# Mutational analysis of an antibody Fv against RelE

The target is the addiction module toxin RelE from the Patescibacteria group.

Target sequence: MNHFDSLPEFEREFKRLSKRYHSLRQDFNDLEDVLRVLPTGSGKNFTIIYHSEKVKLVKVRLACKSLRGRSIRVIYAYHNDAAAFVYIEMYFKGDKTNENRERIKNYLKG

Starting heavy (HC) and light (LC) chains, each numbered sequentially: VH: QVQLVQSGAEVKKPGASVKVSCKAFGYTFTGYELHWVRQAPGQGLEWVGWIDPNNGETKYAQKFQGRVTMTRDTSISTAYMELSRLRSDDTAVYYCARFGDGDDEDDEDVWGQGTMVTVSS VL: DIQMTQSPSSVSASVGDRVTIACRASQDGIGAINWYQQRPGKAPQLLIYAYKKLYSGVPSRFSGSGSGTDFTLTINSLQPEDFATYYCQQTLFEPFTFGGGTKLEIK

The two are predicted to dock like this:
Amino acid sequence: MNHFDSLPEFEREFKRLSKRYHSLRQDFNDLEDVLRVLPTGSGKNFTIIYHSEKVKLVKVRLACKSLRGRSIRVIYAYHNDAAAFVYIEMYFKGDKTNENRERIKNYLKG
Amino acid sequence: QVQLVQSGAEVKKPGASVKVSCKAFGYTFTGYELHWVRQAPGQGLEWVGWIDPNNGETKYAQKFQGRVTMTRDTSISTAYMELSRLRSDDTAVYYCARFGDGDDEDDEDVWGQGTMVTVSS
Amino acid sequence: DIQMTQSPSSVSASVGDRVTIACRASQDGIGAINWYQQRPGKAPQLLIYAYKKLYSGVPSRFSGSGSGTDFTLTINSLQPEDFATYYCQQTLFEPFTFGGGTKLEIK
């Protein structure tokens, strides 16, 4: 069975953004339903940005009903051997232009 | 029409500075990283750095650290790259670019037309 | 820094040929690989992103593939407008380094 975990930074971001975008908790649950079936997703809204034999990092364009579009980004890791997901970052494109690359680099070291 | 328009060609002497401008049209300037890439005559592409136009944060390639400064003026949707202490091997076409990461209209790949900077004594 | 080693540096081919261009990253696992076409005197134009995804408006004769450190751009049935220089780039971590380029010339 798949296991879902999150970085503390992601949890803070999710809490903050959920206060601004009331649909976000359900939108995120919908993402998790997709990931249970397709761990790296499919189509243009899922982009594999890193793929080693043990781990894949995926950038997601998350549908958000409150925003009426896909302006929310989610970065997550999928660990093949553990069948485990770790959510790394959530951000709104209106707040910053791209993901925190240092966080990703640190994640892959540790 | 999404477009990046750069300032005109520059001729400089060694030791001088150059400041290249890049004006954005047709999209929300503060929503996308703006990158600078250069290309010496007959050579390949070399990444110089990026600026986040929203907050002014920058990151530079190590070889340019200390000589390059990237800024922006959000009131006129314009980014700038200044390169100081010029040498002859800084002769290149300098491009500004918004790198695309998808096929959505919000993720378009857009390059300026390039600015030729010639450094000669 | 992540180095991108591109080969060959040039290739001669005829209209209708199938051409492959290789790019090797100095670090394993990179998925954020772009491929660009650059015509003389013009800015680069994106063909492929995320090593295998076709950019909007790019003809389907272009394709990208790869795994580990090795990535390939393939042009099936070369057309006259495809004679240009091609670059790979990684965009996972700064500096966003480019390959050295491959010049595709008409035979």
């Amino acid at each position: 069975m798949n296991h879902f975990d999150s970085l503390p930074e992601f949890e803070r971001e999710f809490k903050r953004l959920s206060k601004r975008y009331h649909s976000l908790r359900q939108d995120f649950n919908d993402l998790e339903d997709v990931l249970r079936v397709l761990p790296t997703g499919s189509g243009k809204n899922f982009t594999i940005i890193y793929h080693s034999e043990k781990v894949k990092l995926v950038k997601v364009r998350l549908a958000c009903k409150s925003l009426r579009g896909r302006s929310i980004r989610v970065i997550y890791a999928y660990h093949n051997d553990a069948a485990a997901f770790v959510y790394i970052e959530m951000y709104f494109k209106g707040d910053k232009t791209n993901e925190n690359r240092e966080r990703i680099k640190n994640y892959l070291k540790g | 029409q999404v477009q990046l328009v750069q300032s005109g060609a520059e001729v400089k002497k060694p030791g001088a500075s150059v400041k290249v401008s890049c004006k954005a049209f047709g999209y929300t300037f503060t929503g996308y990283e703006l990158h600078w890439v250069r290309q010496a005559p007959g050579q390949g592409l070399e990444w110089v750095g990026w600026i986040d136009p929203n907050n002014g944060e920058t990151k530079y390639a190590q070889k340019f650290q200390g000589r390059v400064t990237m800024t922006r003026d959000t009131s006129i949707s314009t980014a700038y790259m200044e390169l100081s202490r010029l040498r002859s091997d800084d002769t290149a076409v300098y491009y500004c670019a918004r790198f695309g990461d998808g096929d959505d209209e919000d993720d378009e790949d857009v390059w300026g037309q390039g600015t030729m900077v010639t450094v000669s004594s | 820094d992540i180095q991108m080693t591109q080969s060959p540096s040039s290739v001669s081919a005829s209209v209708g040929d199938r051409v492959t261009i290789a790019c090797r990253a100095s670090q394993d696992g990179i998925g954020a690989i772009n491929w660009y076409q650059q015509r003389p005197g013009k800015a680069p134009q994106l063909l492929i992103y995320a090593y295998k995804k076709l950019y909007s408006g790019v003809p389907s004769r272009f394709s990208g593939s790869g795994s580990g450190t090795d990535f390939t751009l393939t042009i099936n049935s070369l057309q006259p407008e495809d004679f240009a220089t091609y670059y790979c780039q990684q965009t996972l971590f700064e500096p966003f380094t480019f390959g050295g380029g491959t010049k595709l010339e008409i035979k």

All structures and effects on binding are computational predictions, not experimental measurements.

## 1. HC p.Tyr32Lys, LC p.Ala32Arg

HC Tyr32 grazes target Lys93 and Thr97, while LC Ala32 packs against target Ile49 and hydrogen-bonds to its backbone. With both mutations, predicted engagement is enhanced, and this variant becomes the template. LC Arg32 loses the backbone bond but keeps the packing and forms a salt bridge with target Glu99. That pairing may outweigh repulsion from target Lys59 and Arg101, although neither mutation is tested alone.

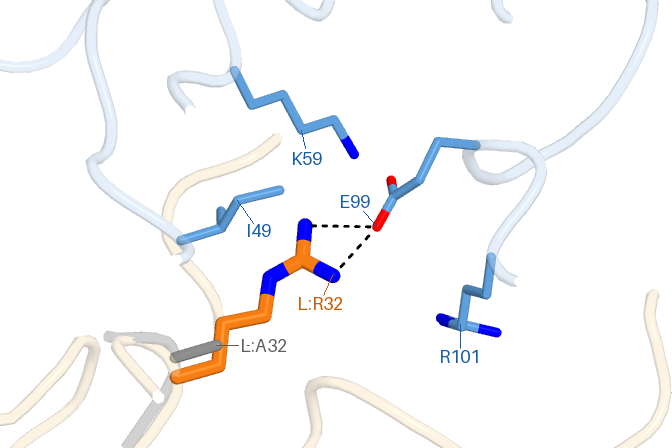
LC p.Ala32Arg is shown with the old side chain gray, the new one orange, and target Ile49, Lys59, Glu99 and Arg101 blue. In every panel, a dashed line is a polar contact in that particular model; some don't hold up in repeat predictions, and the text doesn't count them.

## 2. HC p.Asn54Gly, LC p.Arg32Phe

HC Asn54 hydrogen-bonds to the backbone of target Gly94 and Asp95, and LC Arg32 pairs with target Glu99. The variant's predicted grip is far looser than before. No reliable binding pose emerges, so the loss of these polar contacts is only a possible cause.

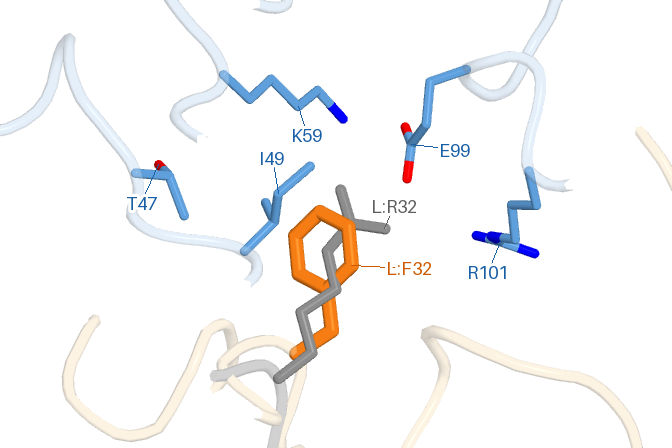
LC p.Arg32Phe with target Thr47, Ile49, Lys59, Glu99 and Arg101.

## 3. HC p.Lys32Ile, LC p.Gly29Lys, LC p.Tyr51Arg

HC Lys32 grazes target Thr97, while target His51 shares a backbone bond with LC Gly29 and rests against LC Tyr51. Modeled binding strength seems far lower than for the template. LC Lys29 adds packing along target Tyr50 to Ser52, and LC Arg51 trades packing for a hydrogen bond. Losing the aromatic contact or glycine's flexibility may be responsible.

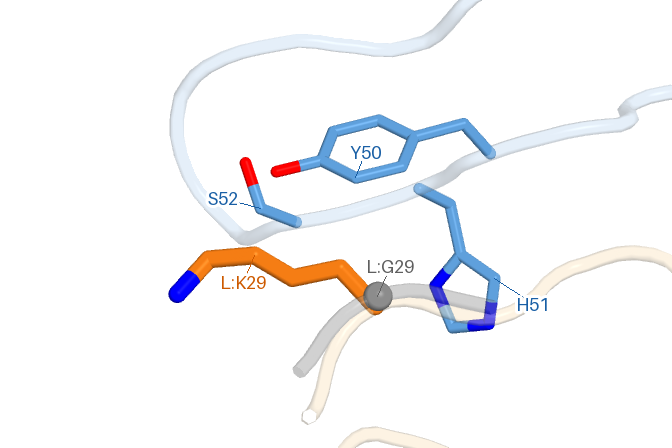
LC p.Gly29Lys with target Tyr50, His51 and Ser52.

## 4. HC p.Gly102Phe, HC p.Glu105Gln

In CDR-H3, HC Gly102 lightly contacts target Lys44 and Arg61, and HC Glu105 forms a salt bridge with the latter. The predicted consequence is that binding worsens. HC Phe102 finds no stable partner, and HC Gln105 lies against target Lys44. Removing an acid plausibly weakens attraction to this basic surface.

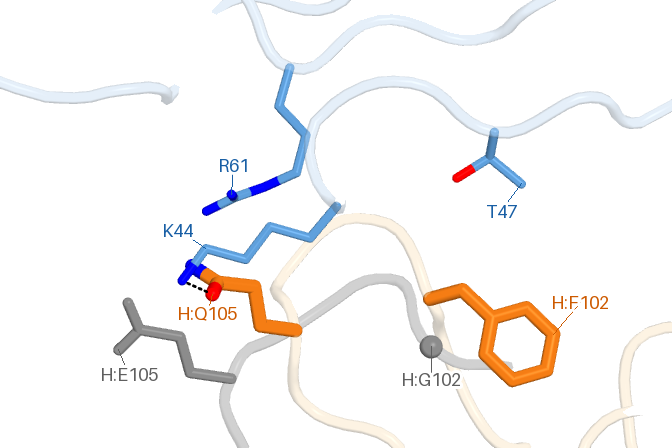
HC p.Glu105Gln and p.Gly102Phe with target Lys44, Thr47 and Arg61, the old binder superimposed on the new pose.

## 5. HC p.Thr30Pro, LC p.Arg32Glu

HC Thr30 skims target Thr97, and LC Arg32 contacts target Ile49 and Glu99. Once both mutations are made, the modeled interaction is undermined. LC Glu32 keeps the packing but puts a negative charge beside target Glu99, a likely penalty. HC Asp52 also loses its hydrogen bonds to target Thr97.

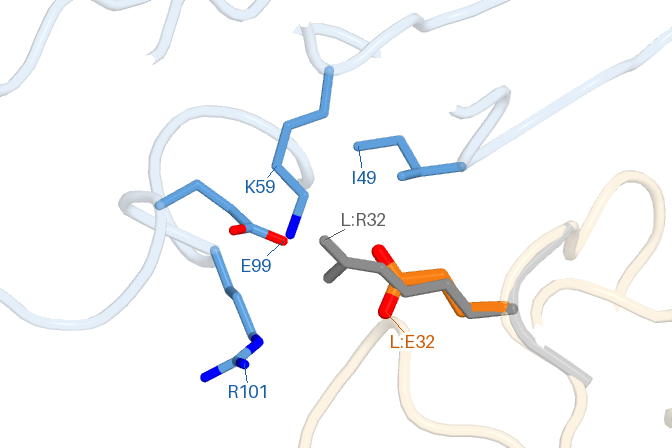
LC p.Arg32Glu with target Ile49, Lys59, Glu99 and Arg101.

## 6. LC p.Gly29Asp, LC p.Tyr51Arg

Both original residues contact target His51. If the binder takes on these mutations, its engagement is expected to be severely impaired. LC Asp29 adds packing and a hydrogen bond to target Tyr50, while LC Arg51 again gives up packing on target His51. The extra polar contacts apparently cannot replace what glycine and tyrosine provide.

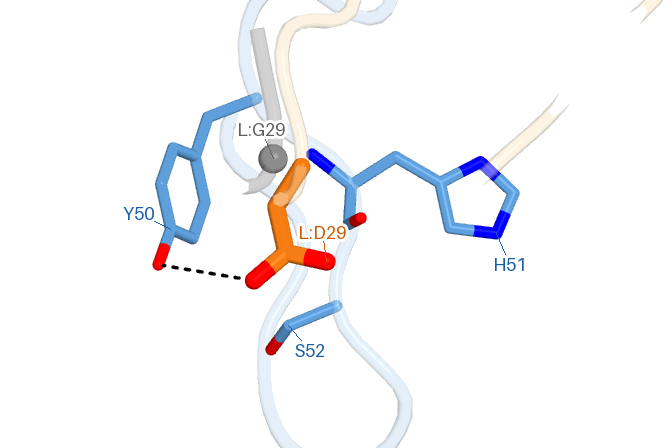
LC p.Gly29Asp with target Tyr50, His51 and Ser52.

## 7. HC p.Gly31Trp, LC p.Gly31Tyr, LC p.Arg32Glu

HC Gly31 grazes target Lys93 and Thr97, LC Gly31 shares a backbone bond with target Ile49, and LC Arg32 pairs with target Glu99. The computed grip is looser than before. HC Trp31 packs against target Ser71 and Lys93, and LC Tyr31 against target His51. These gains may be outweighed by the lost backbone bond and repulsion between LC Glu32 and target Glu99.

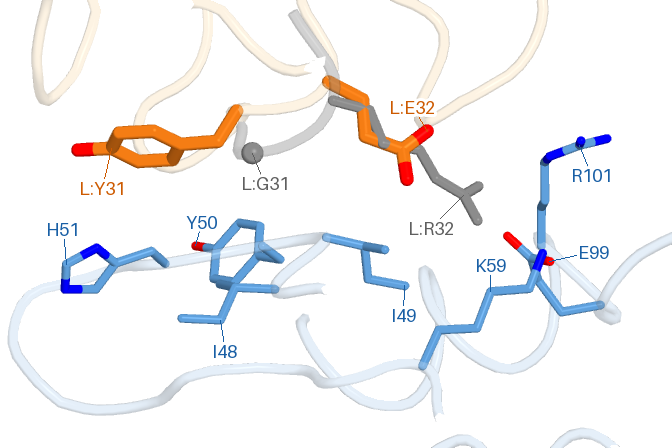
LC p.Arg32Glu and p.Gly31Tyr with target Ile48 to His51, Lys59, Glu99 and Arg101.

## 8. HC p.Glu33Ser, LC p.Arg32Ala

HC Glu33 and LC Arg32 form salt bridges with target Arg101 and Glu99, respectively. Predicted binding strength seems about level with the template, which is retained. HC Ser33 hydrogen-bonds to target Thr97 and Asn98, HC Trp50 meets target Asn98, and HC Glu105 pairs with target Lys44. Such contacts may compensate for the lost bridges.

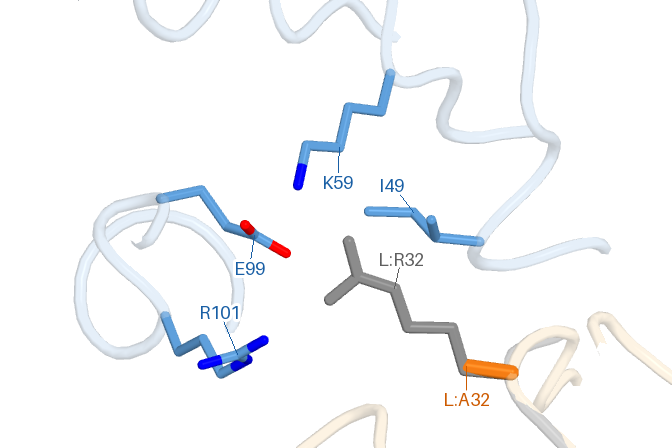
LC p.Arg32Ala with target Ile49, Lys59, Glu99 and Arg101.

## 9. LC p.Ile30Trp, LC p.Arg32Ile

The LC Ile30 backbone hydrogen-bonds to target His51, and LC Arg32 contacts target Ile49 and Glu99. For this pair, predicted binding worsens sharply. Both new side chains pack against the target strand, but the salt bridge disappears, as do the bonds from HC Asn54 to target Gly94 and Asp95. Added bulk in CDR-L1 may shift the whole binder.

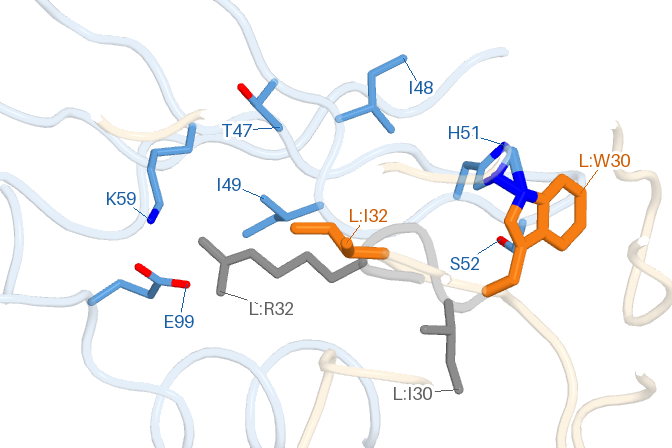
LC p.Arg32Ile and p.Ile30Trp with target Thr47 to Ile49, His51, Ser52, Lys59 and Glu99.

## 10. LC p.Gly31Ala, LC p.Glu94Tyr

LC Gly31 bonds to the backbone of target Ile49, and LC Glu94 pairs with target Arg101. Once both are replaced, the modeled interaction is strengthened, making this variant the template. LC Ala31 keeps the backbone bond and packs along target Ile48 to His51, while LC Tyr94 both packs against and hydrogen-bonds to target Arg101. Either mutation may help by adding packing while preserving a polar contact.

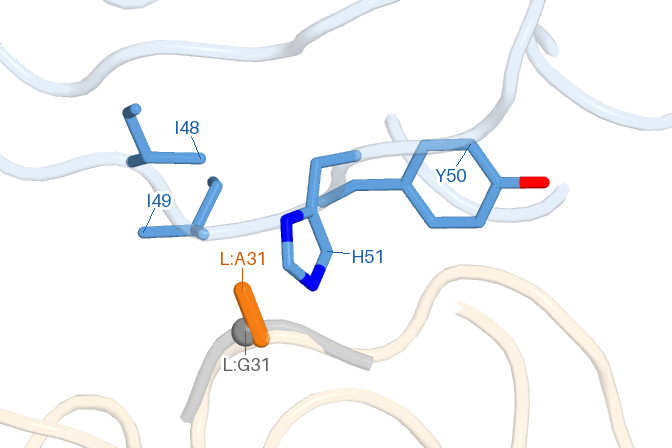
LC p.Gly31Ala with target Ile48, Ile49, Tyr50 and His51.

## 11. LC p.Leu92Phe, LC p.Tyr94Asn

LC Leu92 rests on target Ile49 and Tyr50, and LC Tyr94 holds target Arg101. With these mutations, engagement is expected to be preserved, and the template stays. LC Phe92 also reaches target helix residues Ile104 and Leu108, whereas LC Asn94 only skims target Arg101 and Glu102. The gain and loss may cancel.

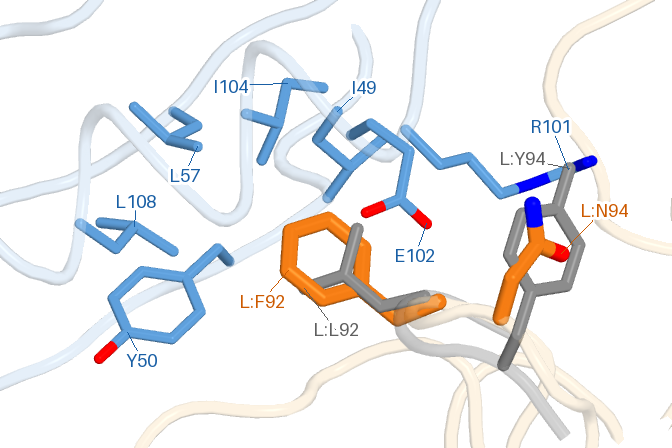
LC p.Leu92Phe and p.Tyr94Asn with target Ile49, Tyr50, Leu57, Arg101, Glu102, Ile104 and Leu108.

## 12. HC p.Trp50Gln, HC p.Asp52His, LC p.Gly29Asp

HC Trp50 grazes target Arg101, HC Asp52 hydrogen-bonds to target Thr97, and LC Gly29 bonds to the backbone of target His51. The predicted grip is looser than before. HC His52 shifts to target Asp95 and Lys96, HC Glu33 loses its salt bridge, and LC Asp29 again bonds to target Tyr50. Disturbed anchoring around target Thr97 may contribute, as may the loss of glycine.

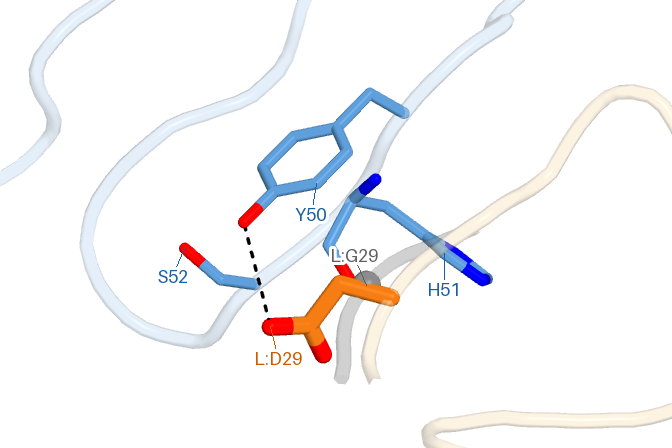
LC p.Gly29Asp with target Tyr50, His51 and Ser52.

## 13. HC p.Thr30Arg, HC p.Asn54Ser, LC p.Thr91Leu

HC Thr30 and LC Thr91 only brush target Thr97 and Arg101, respectively, while HC Asn54 bonds to the backbone of target Gly94. Computed binding strength seems level with the template, which is kept. HC Ser54 bonds to the backbone of target Asp95 instead, probably an equivalent contact, and the other new residues remain peripheral.

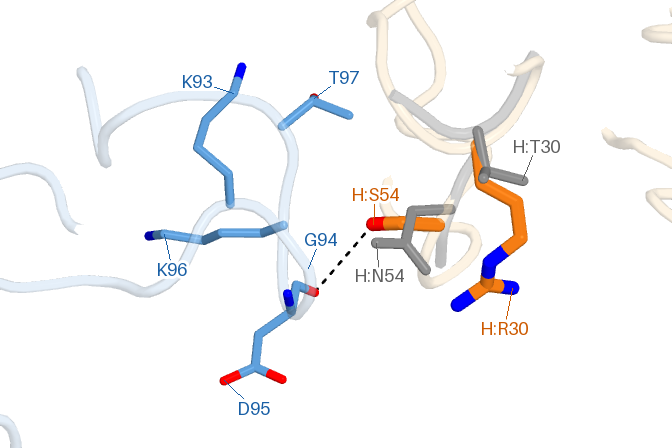
HC p.Asn54Ser and p.Thr30Arg with target Lys93 to Thr97.

## 14. HC p.Lys32Tyr, HC p.Asp52Asn, LC p.Arg32Gly

HC Lys32 grazes target Thr97, HC Asp52 hydrogen-bonds to it, and LC Arg32 contacts target Ile49 and Glu99. The modeled consequence is that binding worsens greatly. HC Tyr32 packs against target Thr97, but HC Asn52 has no lasting contact and LC Gly32 scarcely reaches target Ile49. Releasing anchors on both chains probably explains the decline.

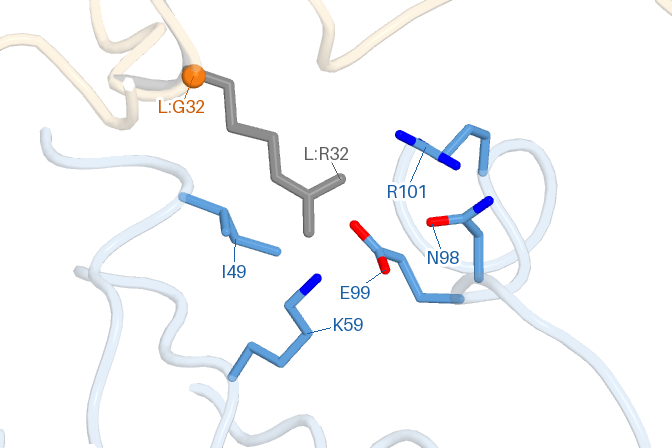
LC p.Arg32Gly with target Ile49, Lys59, Asn98, Glu99 and Arg101.

## 15. HC p.Lys32Tyr, HC p.Asp103Glu, LC p.Ile30Tyr

HC Asp103 forms salt bridges with target Lys59, Arg73 and Lys93, whereas HC Lys32 and LC Ile30 make only glancing contacts. Once these mutations are made, the predicted interaction is severely undermined. The tyrosines remain marginal, and HC Glu103 merely brushes target Lys44 and Asn45. The longer acid may not fit the basic cluster, although its effect is not isolated.

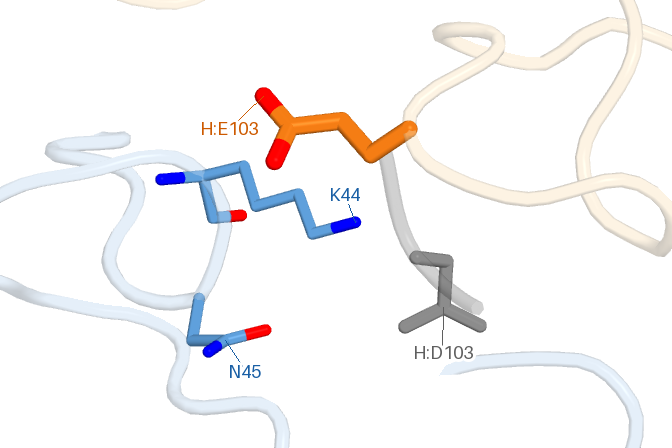
HC p.Asp103Glu with target Lys44 and Asn45, the old binder superimposed on the new pose.

## 16. HC p.Asp101Met, HC p.Glu105Asp, LC p.Thr91Leu

HC Asp101 grazes target Asn98, HC Glu105 pairs with target Arg61, and LC Thr91 skims target Arg101. If the binder takes on these mutations, engagement is expected to be enhanced, and they are carried forward. HC Asp105 bridges target Arg61 and Arg73, while HC Asp103 leaves the latter and packs against target Thr47 and Lys59. This rearrangement may explain the gain, although HC Met101 and LC Leu91, with little or no target contact, could help indirectly.

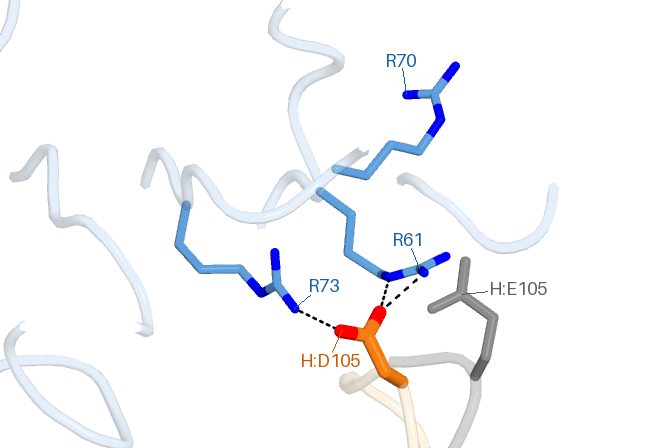
HC p.Glu105Asp with target Arg61, Arg70 and Arg73.

## Final design and target preferences

Variant 16 is the best design and is predicted to bind far better than the starting Fv. It carries HC p.Tyr32Lys, p.Asp101Met and p.Glu105Asp, with LC p.Gly31Ala, p.Ala32Arg, p.Thr91Leu and p.Glu94Tyr.

Final sequence: VH: QVQLVQSGAEVKKPGASVKVSCKAFGYTFTGKELHWVRQAPGQGLEWVGWIDPNNGETKYAQKFQGRVTMTRDTSISTAYMELSRLRSDDTAVYYCARFGMGDDDDDEDVWGQGTMVTVSS VL: DIQMTQSPSSVSASVGDRVTIACRASQDGIARINWYQQRPGKAPQLLIYAYKKLYSGVPSRFSGSGSGTDFTLTINSLQPEDFATYYCQQLLFYPFTFGGGTKLEIK

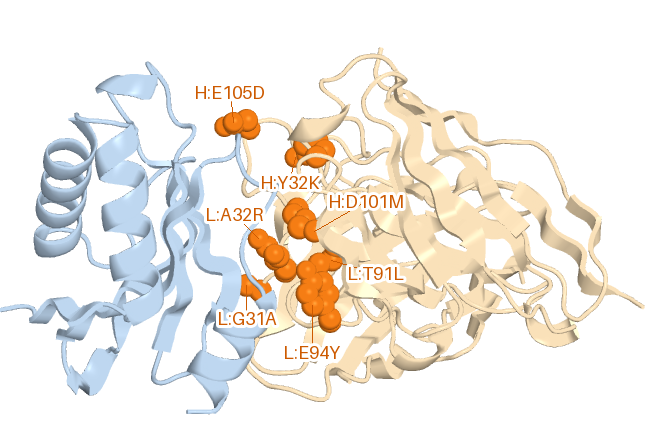
The final complex is shown with the target pale blue, the binder pale orange, and side chains that differ from the start as orange spheres.

The predictions favor short acids at HC 103 to 105, facing target Lys59, Arg61, Arg73 and Lys93. Along the target loop from Gly94 to Asn98, they favor HC Asp52 and hydrogen-bonding side chains at HC 33 and 54.

The target strand from Ile48 to His51 is best matched by backbone pairing with small residues, LC Gly29 and Ala31, supported by aromatic LC Tyr51. LC Arg32 complements target Glu99, although alanine is tolerated alongside HC Ser33. Hydrophobic or aromatic residues at LC 92, 93, 94 and 96 cover target Ile49, Tyr50 and the helix from Arg101 to Leu108.

The models disfavor variants with an acid at LC 32, charged residues at LC 29 or 51, aromatics at LC 30 or 31, or replacements of HC Asp52 or Asp103. Each preference is inferred from combined mutations, and added contacts alone do not ensure stronger predicted binding.